Engineer: The target is an archaeal thioredoxin: MIKEFDGDFEVIKRAKHALLWFSSPGCPPCKMIEPFMHELSERYKEVEFWEVDIEKYPRVAQTFEILNVPTLVYLKKGGEVDRQNLVRRKEEVEERLKKLLKV

The starting minibinder is: NEALAEWAERGIRAAGRLIRRVIRRGELRRARRLLRFAREITDAFMRLYGHLPEMARVRALFERTADELQRLIDAQ

Co-folded model of the target and the binder:
Amino acid sequence: MIKEFDGDFEVIKRAKHALLWFSSPGCPPCKMIEPFMHELSERYKEVEFWEVDIEKYPRVAQTFEILNVPTLVYLKKGGEVDRQNLVRRKEEVEERLKKLLKV
Amino acid sequence: NEALAEWAERGIRAAGRLIRRVIRRGELRRARRLLRFAREITDAFMRLYGHLPEMARVRALFERTADELQRLIDAQ
């Protein structure tokens, strides 16, 4: 399941594995990937999936240097280890999820 | 189509504002890195959508923005 970011980074920092999905309302590419993002969130339960609305949290987007949406940021114990811009295909995300979960 | 081009233009303008802010703070290494990433993102976008007629103006906007930012970096 994908959780909606509410301003509390402490829960995200404590997660062993997290995926931050930066998005905005009215973003056509964000809408296109939404179905498979929900599917992956149910298949990869070891990863905490968070959706961050960059219009509600512009300072967070600025801190992460988000240049476009959708952007996916992969975290281990709150530290960024990877990111993806212009995601189109489920396989691109799944490849990175498998990499994230490697010991 | 037209909605995708408008969204892309908004994205380019927003990224430009962020990078300009970084330049004004004197963080030039960071600004150069962000500009390189913005070009990589735009190149990827154009591989997907650059065949659409509406994307000519998106490409033009990006090139003007990138040139302006590079000049600002060089002037530091």

How does it sit?

Analyst: The structures and outcomes here are all computed predictions, unverified by measurement. On binder helix 1, Leu4 and Trp7 meet the target around Pro29, Ala15 touches Leu67, and Leu18 touches Gln62. Helix 2 runs from target Glu65 across to Leu86 and Arg88. Each mutant is compared with the parent, the best binder so far.

Engineer: Binder Ile41 rests against target Leu67, Asn68 and Asn85, while Ala44 grazes Leu86. Is the mutant with Ile41 to Ser and Ala44 to Val a stronger binder?

Analyst: No, it is predicted to be far weaker, with no reliable pose. Serine probably gives up nonpolar packing, though the valine may share the blame.

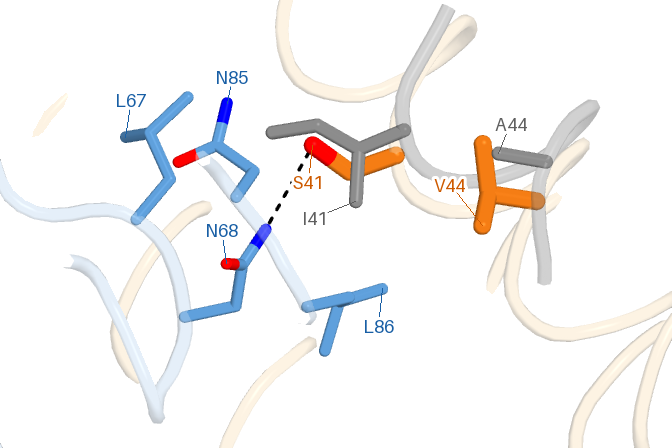
Ile41 to Ser and Ala44 to Val near target Leu67, Asn68, Asn85 and Leu86, with old side chains gray, new ones orange and target residues blue. Each close-up shows one of several predicted models, with close polar atoms joined by dashes; the text goes by what most predictions agree on, which may be fewer bonds.

Engineer: Binder Ala38 brushes target Leu67, and Tyr49 brushes Met32 and Arg88. Does Ala38 to Phe with Tyr49 to Glu retain, exceed or fall short of the parent's binding?

Analyst: It roughly retains predicted binding, so the parent stays. Phe38 still only skims target Leu67. Glu49 gains a salt bridge to target Arg88, without evident net benefit.

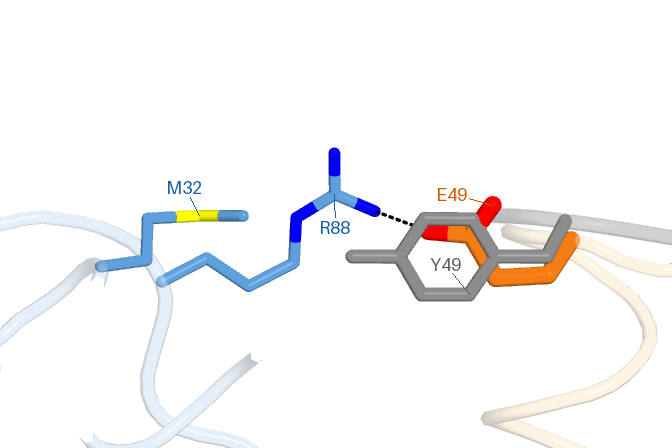
Tyr49 to Glu near target Met32 and Arg88.

Engineer: Binder Arg30 forms a salt bridge with target Glu65. Give me a call on Arg30 to Leu, plus Ile41 to His at the Leu67 patch: keep, cut or indifferent?

Analyst: Cut; modelled binding worsens greatly, and the placement becomes uncertain. Losing a charge pair and putting a polar ring at a packing position could both hurt.

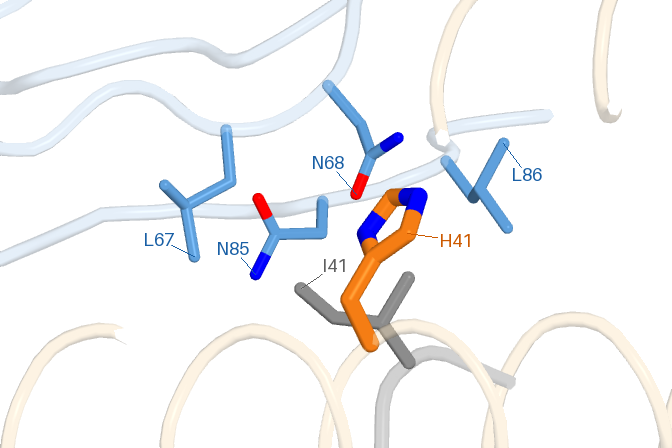
Ile41 to His near target Leu67, Asn68, Asn85 and Leu86.

Engineer: Binder Leu34 lies against target Glu65. Is binding worse or better with Leu34 to Pro?

Analyst: Far worse in the prediction, with no dependable pose. Proline lacks the backbone hydrogen a helix needs, so it may distort helix 2 besides removing leucine's packing.

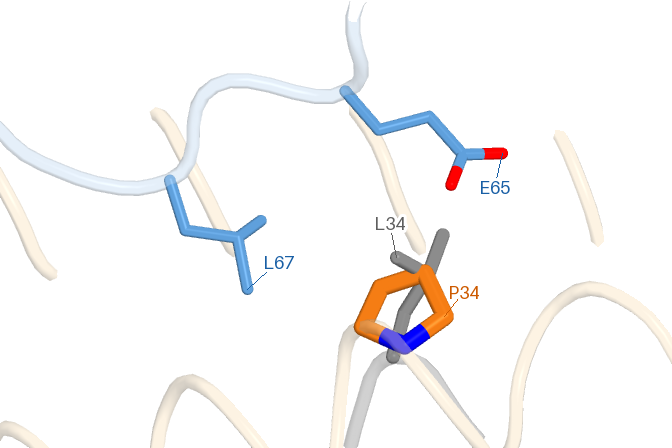
Leu34 to Pro, laid onto the parent's pose, near target Glu65 and Leu67.

Engineer: Binder Trp7 contacts target Cys27, Pro28, Pro29 and Val69. How does Trp7 to His affect the bound state?

Analyst: It is predicted to be greatly stabilised, and this mutant becomes the parent. His7 keeps those contacts and hydrogen-bonds to the target's Val69 backbone, while binder Arg10 gains a bond to the backbone of target Gly26. The smaller ring apparently packs while placing a nitrogen where the target loop can use it.

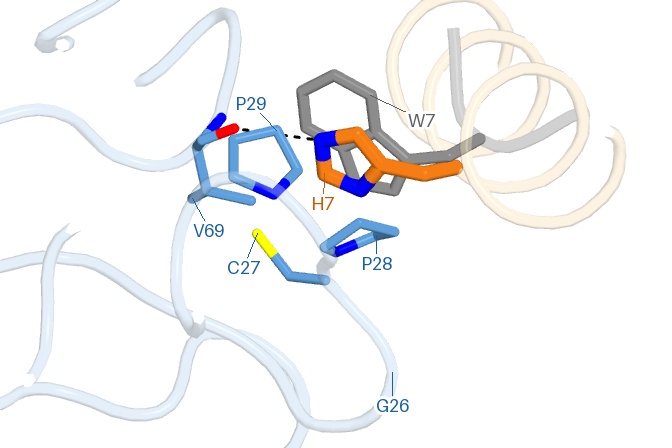
Trp7 to His near target Cys27, Pro28, Pro29 and Val69.

Engineer: Binder Leu34 and Leu48 lean on target Glu65 and Arg88, respectively. Do Leu34 to Gly and Leu48 to Thr make a stronger binder?

Analyst: No, expected binding is much weaker, and no clear pose emerges. Both replacements remove nonpolar surface and favor a helix less than leucine, so either could be responsible.

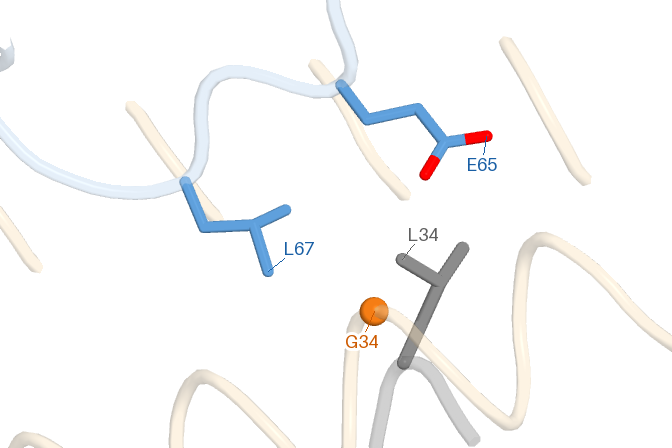
Leu34 to Gly near target Glu65 and Leu67.

Engineer: Binder His7 bonds to target Val69, while Asp74 on helix 3 has no steady contact. Does His7 to Gln with Asp74 to Glu retain, exceed or fall short of the parent's binding?

Analyst: It is predicted to fall far short, without a trustworthy pose. Glutamine can hydrogen-bond too, so histidine's rigid shape may matter, although the two replacements aren't separated.

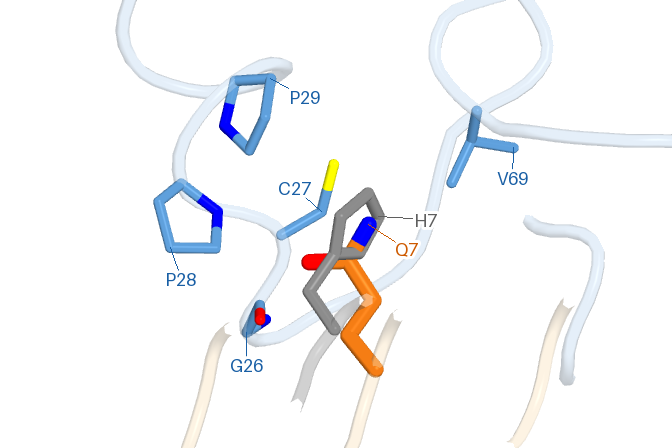
His7 to Gln near target Cys27, Pro28, Pro29 and Val69.

Engineer: On binder helix 1, Ala3 grazes target Pro28 and Ala14 has no lasting contact. Ala3 to Gly with Ala14 to Trp: keep, cut or indifferent?

Analyst: Keep; computed binding improves greatly, and both carry forward. Trp14 nestles against target Ile54, Pro58, Ala61 and Leu67 and hydrogen-bonds to the Ile66 backbone. Gly3 still only grazes target Pro28. Covering that nonpolar patch is the likelier explanation, though neither replacement appears alone.

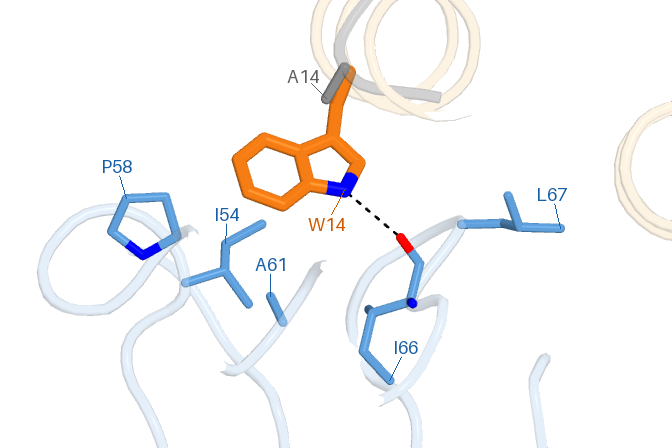
Ala14 to Trp near target Ile54, Pro58, Ala61, Ile66 and Leu67.

Engineer: Binder Gly11 just reaches target Leu67, and Ile19 has no regular partner. Is binding worse or better with Gly11 to Tyr and Ile19 to Leu?

Analyst: Much worse, as modelled, and the binder can't be placed reliably. Tyrosine may be too bulky so close to the target loop, though Leu19 could contribute.

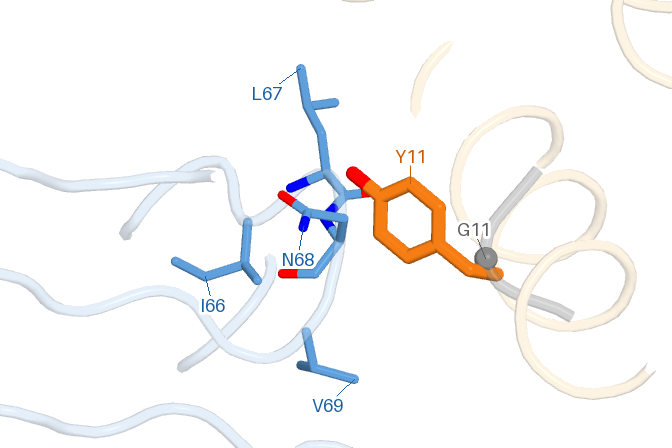
Gly11 to Tyr, laid onto the parent's pose, near target Ile66 through Val69.

Engineer: Binder Ala15 touches target Leu67, and Leu34 now touches both Glu65 and Leu67. What do Ala15 to Glu and Leu34 to Phe do to the bound state?

Analyst: It is strongly destabilised in the prediction. Glu15 still meets target Leu67, but Phe34 keeps only Glu65. Binder Arg10 trades its bond to target Gly26 for a salt bridge with Glu55, and binder Glu2 reaches Pro28. A charge against leucine and a bulkier ring may both disturb the fit.

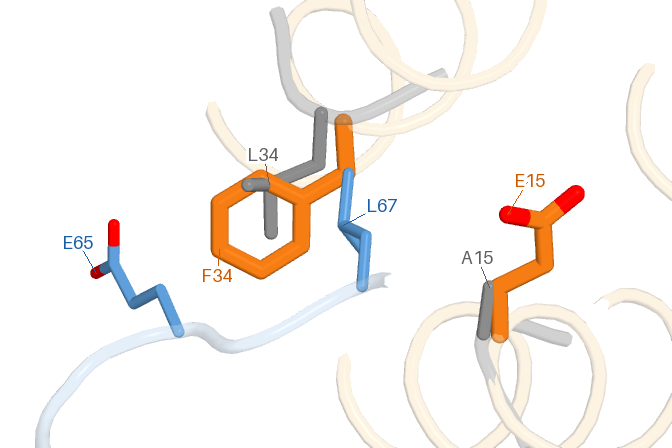
Leu34 to Phe and Ala15 to Glu near target Glu65 and Leu67.

Engineer: Binder Arg21 skims target Gln62, and Arg30 pairs with Glu65. Is the mutant with Arg21 to Glu and Arg30 to Tyr stronger?

Analyst: No, predicted binding is far weaker, with the pose unresolved. Removing positive charge near target Glu65 is a plausible cause.

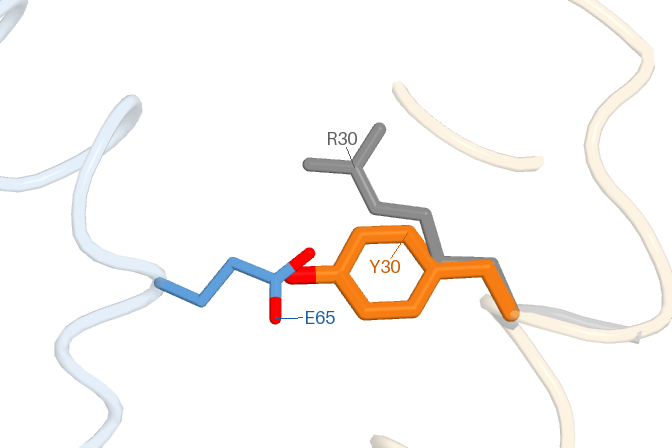
Arg30 to Tyr, laid onto the parent's pose, near target Glu65.

Engineer: At that same salt bridge, does Arg30 to Lys retain, exceed or fall short of the parent's binding?

Analyst: It is expected to retain it, and the parent stays. Lys30 also pairs with target Glu65, suggesting that the positive charge matters more than which residue supplies it.

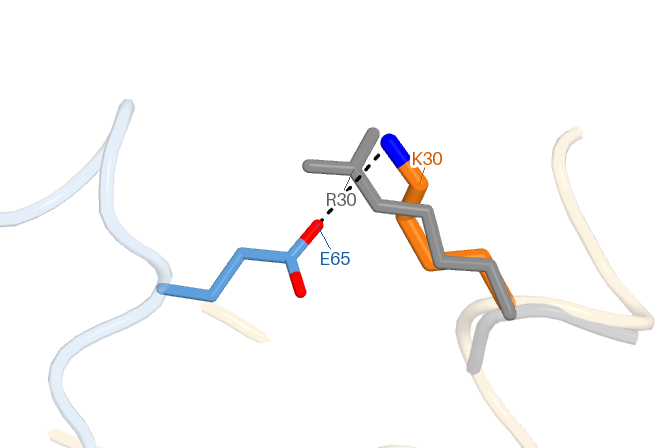
Arg30 to Lys near target Glu65.

Engineer: Binder Leu48 sits against target Arg88. What's your call on Leu48 to Tyr?

Analyst: Indifferent; modelled binding is about flat, so leucine stays. Tyr48 rests on the same arginine, which seems to accept either large side chain.

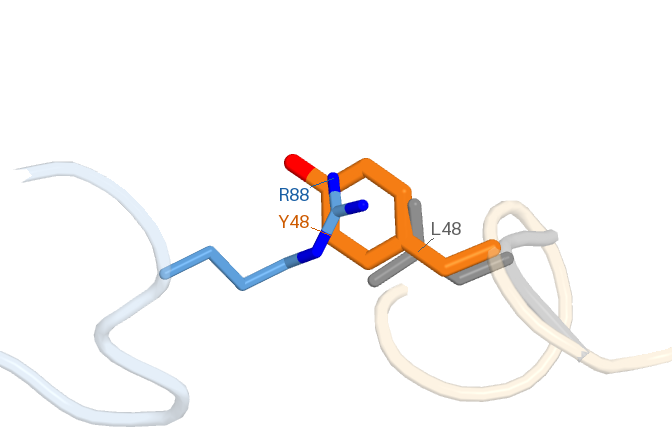
Leu48 to Tyr near target Arg88.

Engineer: Arg30 to Tyr with Leu48 to Gly changes the partners of target Glu65 and Arg88 together. Is binding worse or better?

Analyst: Far worse by prediction, with no convincing pose. Tyrosine can't supply the charge and glycine has no side chain to pack, so helix 2 probably loses its hold at both ends.

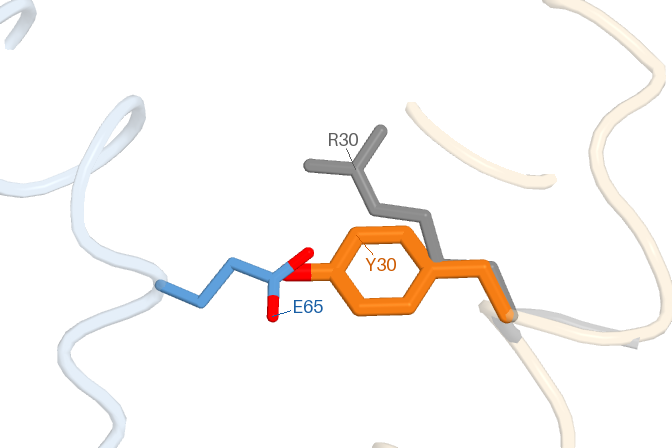
Arg30 to Tyr, laid onto the parent's pose, beside target Glu65.

Engineer: Binder Gly3 hardly meets target Pro28. How would you characterise the impact of Gly3 to Glu?

Analyst: The computed bound state is essentially unaltered, and glycine stays. Glu3 does settle against target Pro28, but that contact appears to add little.

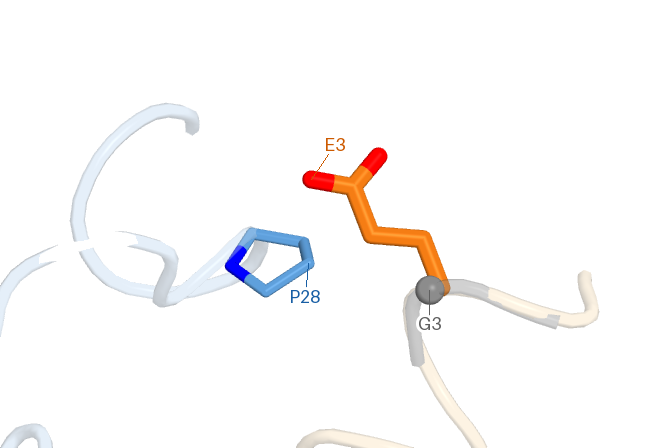
Gly3 to Glu near target Pro28.

Engineer: Binder Gly3 and His7 both lie by target Pro28, with His7 also bonded to Val69. Do Gly3 to Ala and His7 to Phe give a stronger binder?

Analyst: No, a weaker one is predicted. Phe7 keeps the ring's packing but loses the hydrogen bond, Ala3 has no steady contact, and binder Leu18 gains target Leu67. The missing bond is the likely cost, since position 3 tolerates even glutamate.

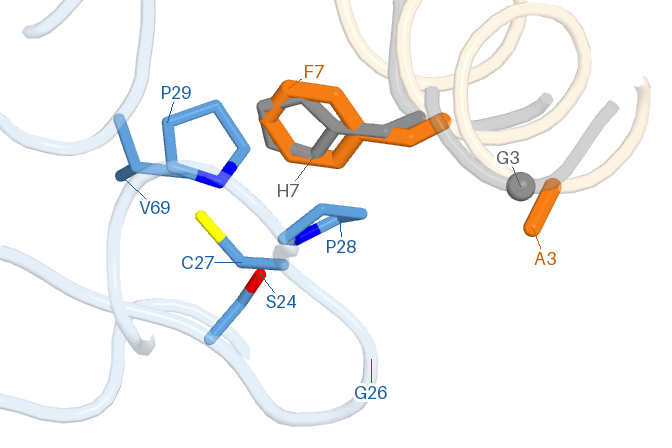
His7 to Phe and Gly3 to Ala near target Cys27, Pro28, Pro29 and Val69.

Engineer: Binder Leu34 contacts target Glu65 and Leu67, while Tyr49 brushes Met32. Does Leu34 to Tyr with Tyr49 to Ser match, exceed or fall short of the parent?

Analyst: Predicted binding falls far short. Tyr34 keeps both contacts and hydrogen-bonds to target Glu65, while Ser49 has no stable partner. Binder Glu2, Arg10 and Arg25 gain target Gly26, Glu55 and Glu65, respectively. However, binder His7 loses Val69 and Leu4 loses Pro29. The larger ring may shift the binder, trading valuable contacts for poorer ones.

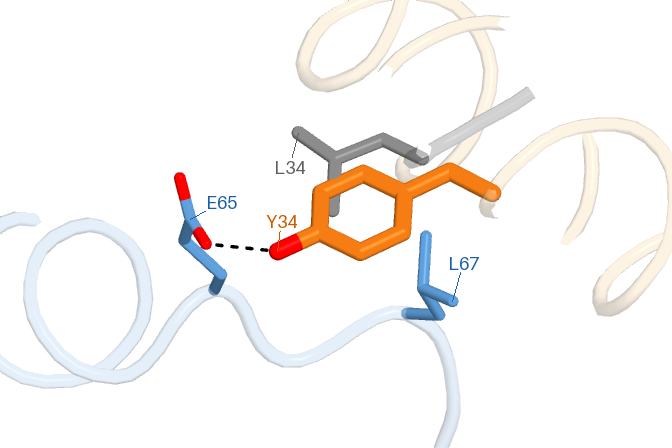
Leu34 to Tyr near target Glu65 and Leu67.

Engineer: Binder Gly11 and Phe37, on helices 1 and 2, both lightly touch target Leu67. Gly11 to Asp with Phe37 to Arg: keep, cut or indifferent?

Analyst: Keep; predicted binding improves, and both carry forward. Asp11 lies against target Asn68 and hydrogen-bonds to the Val69 backbone, perhaps fitting where tyrosine is too large. Arg37 forms a salt bridge with target Glu65, though it also approaches the like charge of target Arg83. Either replacement could supply the gain.

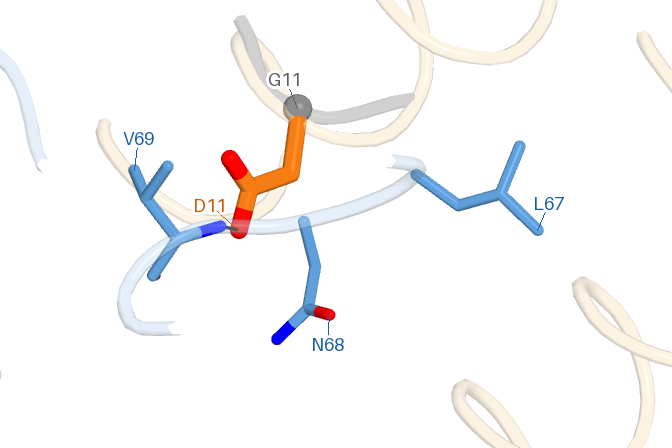
Gly11 to Asp near target Leu67, Asn68 and Val69.

Engineer: Which design is best overall?

Analyst: That mutant, which carries Ala3 to Gly, Trp7 to His, Gly11 to Asp, Ala14 to Trp and Phe37 to Arg. It is predicted to bind far better than the start, with a confidently modelled interface: NEGLAEHAERDIRWAGRLIRRVIRRGELRRARRLLRRAREITDAFMRLYGHLPEMARVRALFERTADELQRLIDAQ

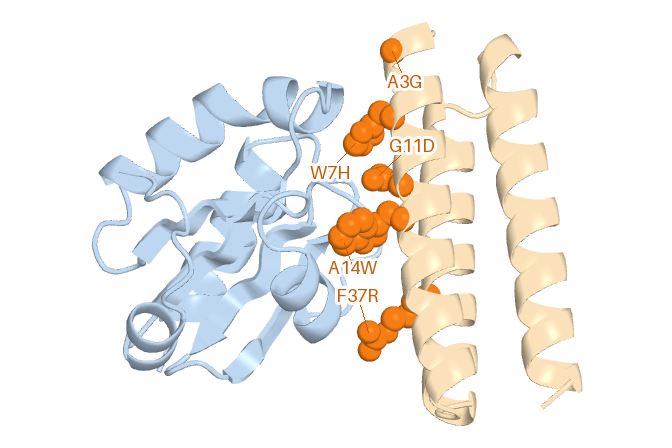
The whole final complex, with the target pale blue, the binder pale orange and side chains that differ from the start as orange spheres.

Engineer: What does this target want from a binder?

Analyst: The predictions favor side chains on helix 1 that both pack and hydrogen-bond to the target's loop backbone. These are histidine at 7 and, judging from paired replacements, a short aspartate at 11 and tryptophan at 14 over the nonpolar patch. Binder Leu4, Ala15 and Leu18 add packing around them.

On helix 2, they favor positive charges at 30, 33 and 37 around target Glu65, with arginine or lysine serving at 30. Binder Leu34, Ile41 and Phe45 provide nonpolar contact, as does leucine or tyrosine at 48. Extra contacts at 3 and 49 show no clear benefit.

They argue against proline at 34. Less certainly, because these replacements come in pairs, they also disfavor glycine or aromatic rings at 34, glutamine or phenylalanine at 7, bulk at 11, an acid at 15, a neutral residue at 30, polar residues at 41 and small ones at 48.